The target is a CTLA-2-alpha-like protein from the sea squirt *Styela clava*, and its binding site asks a minibinder to do several things at once. Part of it is an exposed strand rich in tyrosine, offering both aromatic rings to pack against and a backbone edge to pair with. Next to this lie small greasy patches, polar loops and a cluster of acidic side chains. A binder must bury the greasy parts, satisfy the polar ones and answer the negative charge, all from one small fold.

Everything below, structures and binding alike, is a computer prediction based on a model's own judgement of the interface, and nothing was measured. Each mutant was built on the best design so far, called the template, and compared with it.

Target sequence: MSNKPKVEEWEKNWEAWKVKFDKKYDSAEEEERRHNIWLQNKAKIEEHNKLADAGESTYYQGVNQFADRAEDEPVCGCQHGGLK

Starting binder, the first template: SEVMRLIKKLIRLMKRMQRNGKPSKAEEKELHRLIEELMRVSGMSFEEIQEILGKYVPFNIIPIQ

Predicted complex (target, then binder):
């Protein structure tokens, strides 16, 4: 039906993802929290991609460099004119 | 500005679509329309837009061709 994107190792493996995006965390506790968020976001992405595989969506979703962040979590004071 | 307005619309739509699970056909059509409009108005490539959107949502959009 359509072209399915390849899933890279860093998209499915937390450690590889951290290496790809050079993630640093201030403590083991913070890393565990970010890892759980990452797993939650990845699960949502995978659920959507099942719909795309079934022909029920017009796009796939992919894990990005901020997948360890909650939906409403700002990155860098994100209301400014996009200087970052 | 028009670019920032489109970006805000895109972010709001993407967050709603992820929150609700299965997006409607109308939502998907609007998603693609806003991305195309943003590229036209701003001159940005799709990849550049994804870098901006990624600061606000934890996933990329990969259109099916």
């Amino acid at each position: 039906m359509s072209n399915k994107p390849k899933v890279e190792e860093w998209e499915k493996n937390w450690e590889a993802w951290k290496v790809k995006f050079d993630k640093k965390y201030d403590s083991a506790e913070e890393e565990e929290r970010r890892h759980n968020i990452w797993l939650q976001n990845k699960a949502k992405i995978e659920e959507h991609n099942k719909l795309a595989d079934a022909g029920e969506s017009t796009y796939y979703q992919g894990v990005n460099q901020f997948a360890d962040r909650a939906e409403d979590e700002p990155v860098c004071g994100c209301q400014h004119g996009g200087l970052k | 500005s028009e670019v920032m307005r489109l970006i805000k619309k895109l972010i709001r739509l993407m967050k709603r679509m992820q929150r609700n699970g299965k997006p409607s056909k109308a939502e998907e059509k609007e998603l693609h329309r806003l991305i195309e409009e943003l590229m036209r108005v701003s001159g940005m490539s799709f990849e550049e837009i994804q870098e901006i959107l990624g600061k606000y949502v934890p996933f990329n959009i990969i259109p099916i061709q």

The starting binder lays its C-terminal strand along the target's Tyr59–Gly62 strand. Its first two helices and the loop between them cover the neighbouring helices and loops.

## Lys22Arg

This mutant carried one change, Lys22Arg, in the loop between the binder's first two helices. The predicted effect was neutral, and the template stayed as it was. Lys22 packed on the target's Leu51 and formed a salt bridge with its Glu56, and Arg22 did both as well. The likely reason for the tie is that the positive charge was kept.

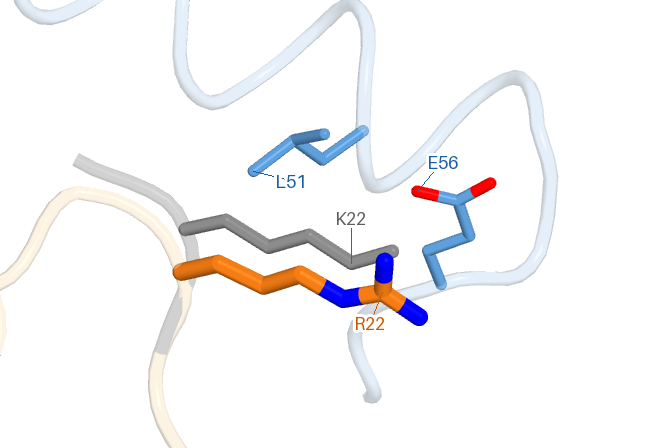
Close-up of Lys22Arg, with the old side chain in gray, the new one in orange and the target's Leu51 and Glu56 in blue. Dashes in these pictures mark polar contacts in a single prediction; the text counts only contacts that most of the models share.

## Leu31Ile and Pro58Ile

Two changes came together here: Leu31Ile in helix 2 and Pro58Ile in the loop before the binder's strand. Predicted binding was far weaker, so neither was kept. In the template, Leu31 packed on the target's Tyr59, while Pro58 packed on Asn41 and Ala67. The model could not place either isoleucine with confidence, so the contacts don't say which change did the harm.

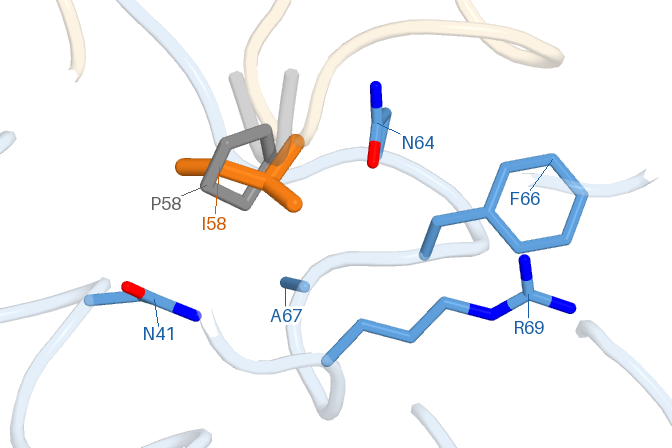
Close-up of Pro58Ile, with the target's Asn41, Asn64, Phe66, Ala67 and Arg69.

## Glu28Lys and Ile61Val

Glu28Lys in helix 2 was paired with Ile61Val in the binder's strand. The mutant was predicted to bind more weakly, and the template was retained. Glu28 had hydrogen-bonded to the target's Ser57 and Thr58 and packed on Ser57 and Tyr59. Lys28 kept only packing on Ser57 and a hydrogen bond to the backbone of Glu56. Val61 still packed on Tyr59, as Ile61 had. The lost hydrogen bonds at position 28 may explain the drop, though the smaller valine could have contributed.

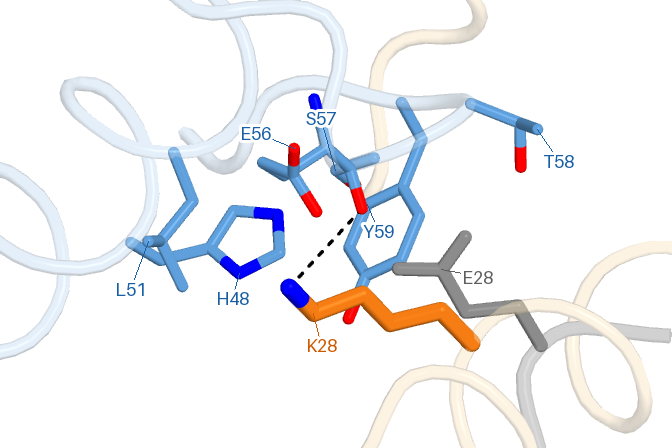
Close-up of Glu28Lys, with the target's His48, Leu51, Glu56, Ser57, Thr58 and Tyr59.

## Pro58Thr and Ile61Lys

The next mutant combined Pro58Thr with Ile61Lys. The pair was predicted to destabilize the complex badly, and the template did not change. Pro58 had packed on the target's Asn41 and Ala67, and Ile61 on Tyr59; neither replacement could be placed reliably. A charged lysine is probably a poor substitute for a greasy side chain against an aromatic ring, but the threonine cannot be cleared.

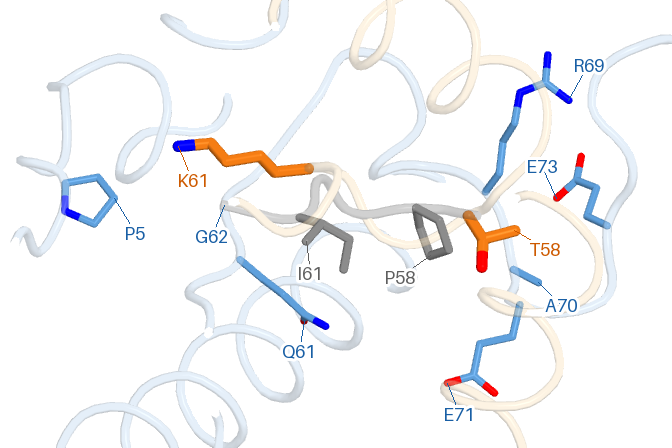
Close-up of Pro58Thr and Ile61Lys, with the target's Pro5, Gln61, Gly62, Arg69, Ala70, Glu71 and Glu73.

## Lys15Arg and Asn60Lys

Lys15Arg, in helix 1, was made together with Asn60Lys, in the binder's strand. The modelled interaction got stronger, and both changes were carried forward into a new template. Arg15 repeated what Lys15 had done, packing on the target's Glu71 and hydrogen-bonding to its backbone. Lys60 kept the backbone pairing with Gly62 and the packing on it. Elsewhere, Lys55 gained a backbone hydrogen bond to Arg69, and Pro58 packed on Glu71. Positive side chains plausibly suit a site with so many acids, but the two changes were not separated.

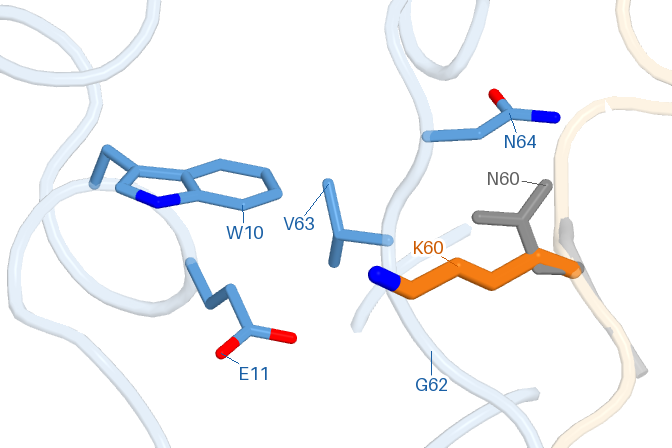
Close-up of Asn60Lys, with the target's Trp10, Glu11, Gly62, Val63 and Asn64.

## Arg15Glu and Val57Ala

On the new template, Arg15Glu reversed the charge in helix 1, and Val57Ala trimmed a side chain in the loop after helix 3. Predicted binding was weaker, and both changes were dropped. Glu15 had no steady contact with the target, whereas Arg15 had packed on Glu71 and hydrogen-bonded to its backbone. Ala57 kept the backbone hydrogen bond to Asn64 that Val57 had made. Repulsion between Glu15 and the target's acids is the likeliest reason, although Val57Ala may have added to it.

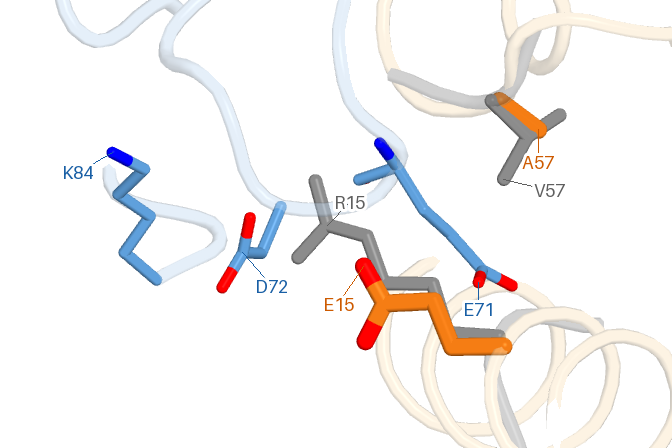
Close-up of Arg15Glu and Val57Ala, with the target's Glu71, Asp72 and Lys84.

## Glu28Val and Ile62Met

This mutant joined Glu28Val in helix 2 to Ile62Met in the strand. It was predicted to bind more weakly, leaving the template in place. Val28 still packed on the target's Tyr59 but lost every hydrogen bond that Glu28 had made to Ser57 and Thr58. Met62 kept its backbone pairing with Tyr60 and its packing on Pro5 and Tyr60, and also reached Gln61 and Gly62. Valine's inability to hydrogen-bond through its side chain may have cost binding, but the methionine's share is unknown.

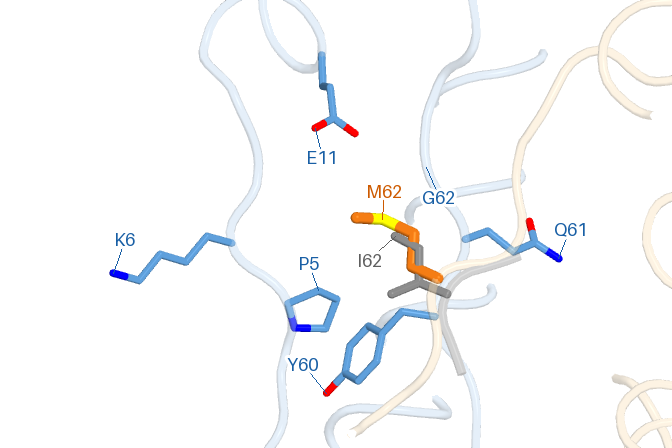
Close-up of Ile62Met, with the target's Pro5, Lys6, Glu11, Tyr60, Gln61 and Gly62.

## Phe59Tyr

A single change, Phe59Tyr, added a hydroxyl to the aromatic ring in the loop just before the binder's strand. The predicted effect was positive, and Tyr59 joined the template. Both residues packed on the target's Ile45 and Gln61 and made a backbone hydrogen bond to Asn64. Nearby, Arg19 gained packing on Glu71 while Lys22 lost packing on Glu56. These contacts don't really account for the gain.

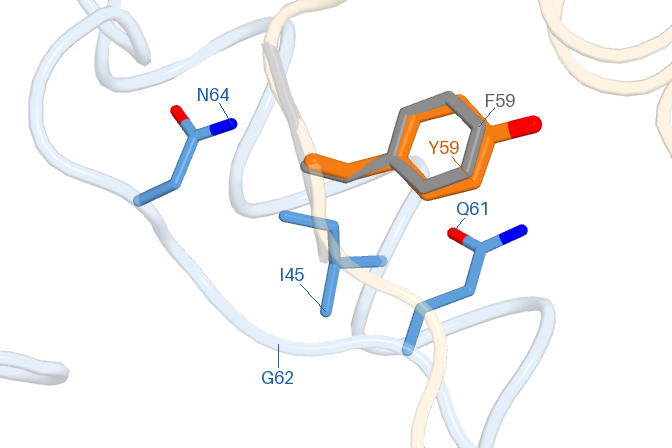
Close-up of Phe59Tyr, with the target's Ile45, Gln61, Gly62 and Asn64.

## Tyr59Ile and Ile64Ala

Tyr59Ile removed the aromatic ring just introduced, and Ile64Ala shortened a side chain near the binder's C-terminus. Together they were predicted to weaken binding, and the template held. Ile59 kept the contacts with the target's Ile45, Gln61 and Asn64. Ala64 lost its packing on Tyr59 but gained backbone hydrogen bonds with Asn3 and Thr58. Lys60 also formed a salt bridge with Glu11, while Arg19 lost the one with Glu71. That last loss may have mattered, but the contacts don't assign blame to either change.

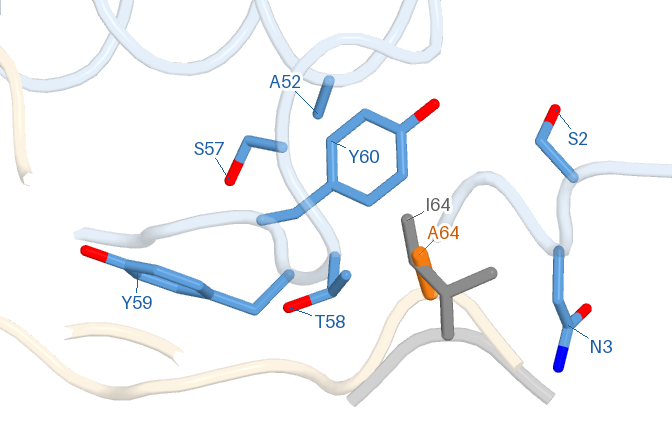
Close-up of Ile64Ala, with the target's Ser2, Asn3, Ala52, Ser57, Thr58, Tyr59 and Tyr60.

## Lys22Arg and Ile64Ala

Here Ile64Ala returned, this time beside Lys22Arg. The modelled interaction was essentially unchanged, and neither change was adopted. Arg22 again packed on the target's Leu51 and kept the salt bridge with Glu56. Ala64 gave up packing on Thr58 and Tyr59, stayed against Tyr60 and gained backbone pairing with Asn3, which may have offset the lost packing. Since this pair was tolerated, suspicion in the previous mutant shifts towards Tyr59Ile, without proving it.

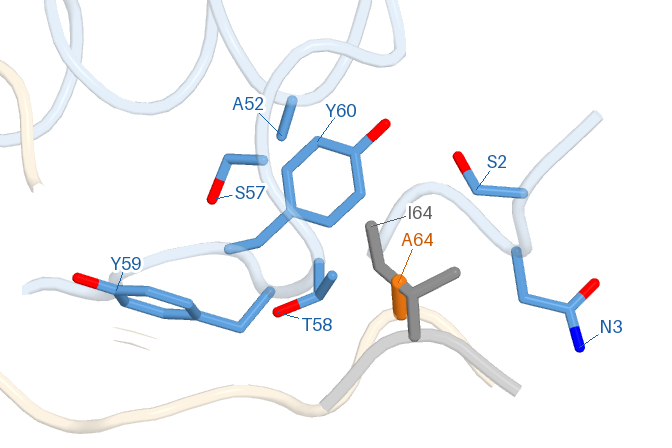
Close-up of Ile64Ala in this mutant, with the target's Ser2, Asn3, Ala52, Ser57, Thr58, Tyr59 and Tyr60.

## Ile11Trp and Leu31Trp

Two tryptophans went in at once: Ile11Trp in helix 1 and Leu31Trp in helix 2. The mutant was predicted to bind more weakly, so the template kept its isoleucine and leucine. Ile11 had packed on the target's Leu83 and Leu31 on its Tyr59, but neither tryptophan held a steady contact. Lys8 also lost its packing on Leu83. The much larger side chains were probably too bulky for these places, though either one alone might have been enough to cause the loss.

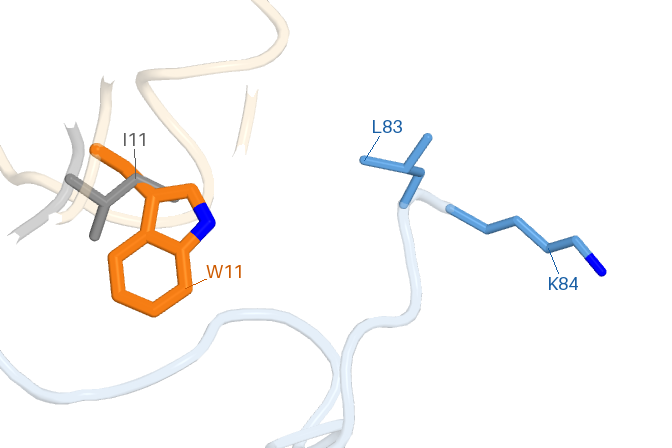
Close-up of Ile11Trp, with the target's Leu83 and Lys84.

## Lys22Arg and Lys55Leu

Lys22Arg appeared again, now with Lys55Leu in helix 3. This mutant was predicted to bind more tightly, and both changes entered the template. Arg22 preserved the contacts with the target's Leu51 and Glu56. Leu55 packed on Phe66 and Val75, as Lys55 had, and added backbone pairing with Val75. Gln18 gained a hydrogen bond to Gln61. A greasy leucine plausibly suits Phe66 and Val75 better than a charged lysine. Lys22Arg had been neutral alone on the starting design, which points towards Lys55Leu as the source of the gain but does not isolate it.

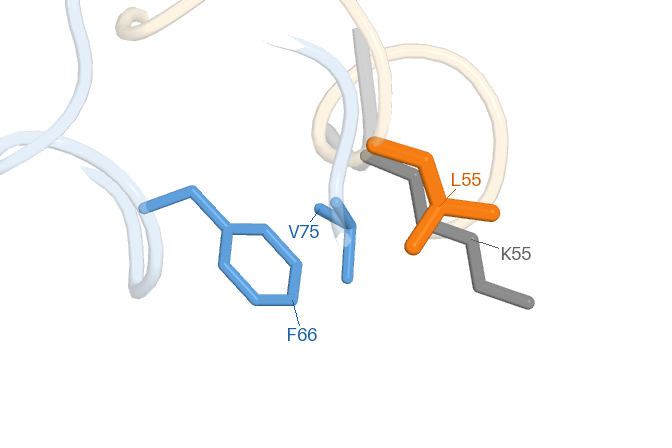
Close-up of Lys55Leu, with the target's Phe66 and Val75.

## Arg19Phe and Tyr56Thr

Arg19Phe in helix 1 was combined with Tyr56Thr in helix 3. Predicted binding became far weaker, and both were rejected. Arg19 had formed a salt bridge with the target's Glu71; Phe19 made no steady contact. Position 56 sat at the margin before and after, with Tyr56 only grazing Glu71 and Thr56 lightly touching Glu71 and Val75. Losing the charge pair is the more obvious cause, but the pairing leaves some doubt.

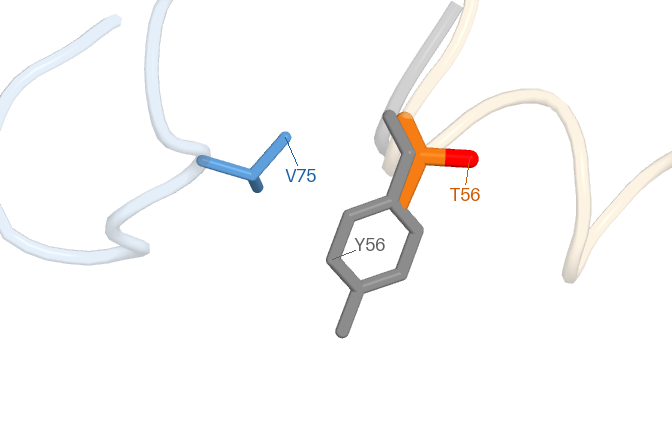
Close-up of Tyr56Thr, with the target's Val75.

## Ile62Met

Ile62Met, seen earlier alongside Glu28Val, was now tried alone. It was predicted to destabilize the complex strongly, and Ile62 stayed. On paper little was lost: Met62 kept the backbone pairing with the target's Tyr60 and the packing on Pro5, Tyr60 and Gln61, and even added Gly62. The contacts therefore don't explain the result. It does show that a longer contact list need not mean stronger predicted binding.

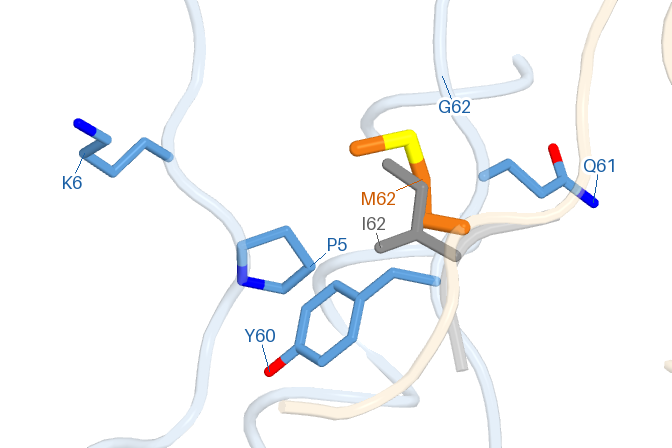
Close-up of Ile62Met on its own, with the target's Pro5, Lys6, Tyr60, Gln61 and Gly62.

## Tyr59Lys and Ile64Leu

Tyr59Lys put a charge in place of the aromatic ring, and Ile64Leu altered the greasy residue near the C-terminus. The modelled interaction got much weaker, and the template was unchanged. The binder was placed in a different pose, in which neither Lys59 nor Leu64 held a steady contact. The template's Tyr59 had packed on the target's Ile45 and Gln61, and its Ile64 on Thr58, Tyr59 and Tyr60. A charged lysine probably sits badly beside Ile45, but the leucine's part is unresolved.

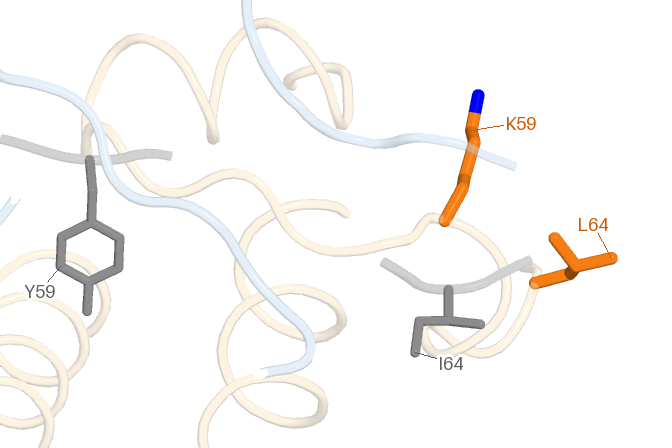
Close-up of Ile64Leu and Tyr59Lys, with the old binder laid onto the new pose and no target residue close enough to be drawn.

## Lys8Arg

Lys8Arg swapped one positive side chain for another in helix 1. Predicted binding was about the same, and Lys8 was kept. Lys8 had no steady contact with the target, while Arg8 packed on Leu83. That contact apparently added little, perhaps because a charged side chain gains little from a greasy neighbour.

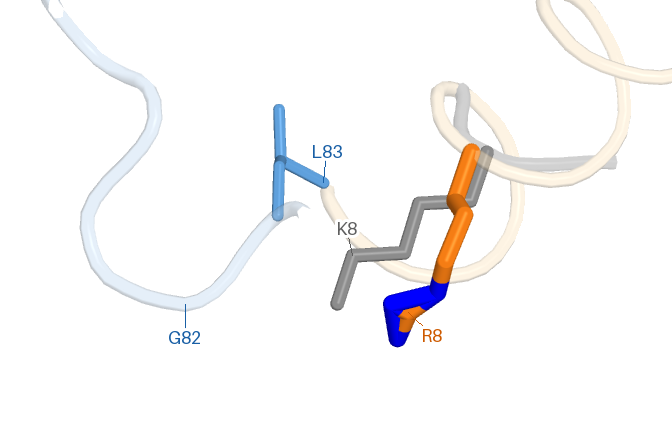
Close-up of Lys8Arg, with the target's Gly82 and Leu83.

## Glu28Gln

Glu28Gln removed the negative charge in helix 2 but kept a polar side chain of similar size. The predicted effect was flat, so the template retained Glu28. Gln28 still hydrogen-bonded to the target's Thr58 and packed on Ser57. It gained a hydrogen bond to the backbone of Glu56 and lost those to the Ser57 side chain and the packing on Tyr59. Hydrogen-bonding ability seems to matter more here than charge.

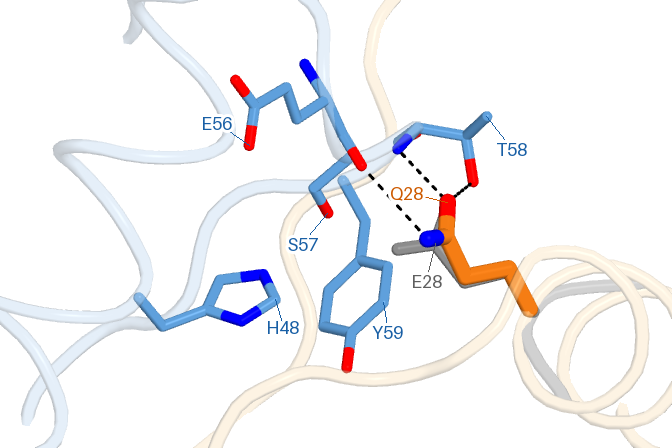
Close-up of Glu28Gln, with the target's His48, Glu56, Ser57, Thr58 and Tyr59.

## Ile61Leu

Ile61Leu exchanged two greasy side chains of equal size but different shape in the binder's strand. It was predicted to bind more weakly, and Ile61 stayed. Leu61 still packed on the target's Tyr59, but the surroundings shifted. His32 gained a hydrogen bond to Tyr59, while Gln18 lost the one to Gln61 and Ile62 lost its packing on Gln61. Side-chain shape is the probable reason, since size and greasiness barely changed.

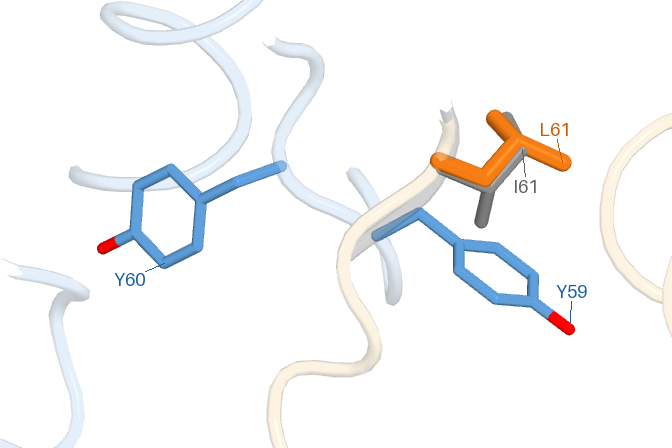
Close-up of Ile61Leu, with the target's Tyr59 and Tyr60.

## Tyr59Arg

Tyr59Arg tested a positive charge at position 59 with nothing else altered. Predicted binding was far weaker, and Tyr59 was retained. The binder again took up a different pose, and Arg59 lost the packing on the target's Ile45 and Gln61 as well as the backbone hydrogen bond to Asn64. A charged side chain is probably ill suited to the place beside Ile45.

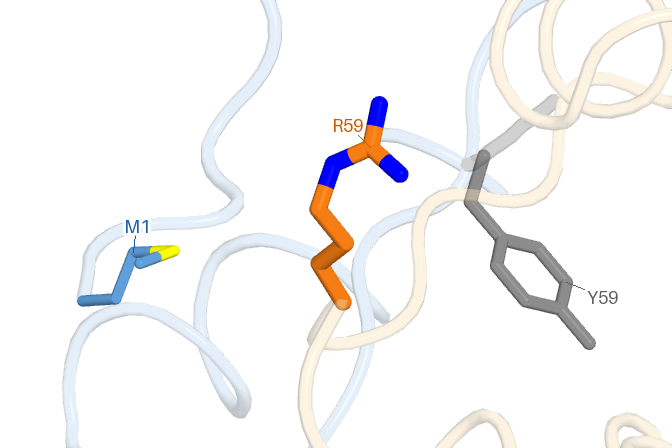
Close-up of Tyr59Arg, with the old binder laid onto the new pose and the target's Met1 drawn.

## The final design and what the target wants

The overall best was the template that came out of the Lys22Arg and Lys55Leu mutant. It differs from the starting binder by Lys15Arg, Lys22Arg, Lys55Leu, Phe59Tyr and Asn60Lys, and is predicted to bind far more tightly.

Final design: SEVMRLIKKLIRLMRRMQRNGRPSKAEEKELHRLIEELMRVSGMSFEEIQEILGLYVPYKIIPIQ

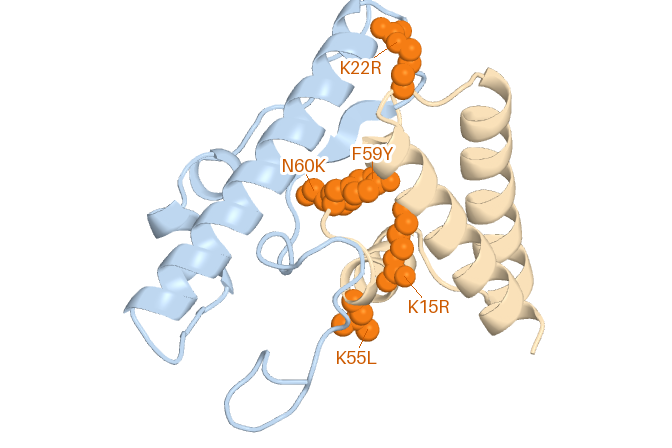
The whole final complex, with the target in pale blue, the binder in pale orange and the side chains that differ from the start as orange spheres.

The predictions favor a binder that matches each part of this site in kind. Facing the target's Glu71 and Glu56, they favor positive side chains at 15, 19 and 22. Arginine and lysine were interchangeable at 22 when tested alone, and the evidence at 15 and 19 comes only from paired changes. Position 28 wants a polar side chain that can hydrogen-bond around Ser57 and Thr58, and glutamate and glutamine did equally well.

Position 59 carries much of the interface. It favors an aromatic residue, with tyrosine ahead of phenylalanine, and a positive charge there should be avoided. In the strand, isoleucine is favored at 61 and 62, where even leucine and methionine, respectively, were costly. Position 64 is more forgiving, since alanine was tolerated in one pair. Leucine at 55 looks well matched to Phe66 and Val75, and lysine at 60 looks acceptable, though both arrived with partners. Leu31 and Pro58 are best left alone, as every mutant that changed them was predicted to be weaker, always with a second change present.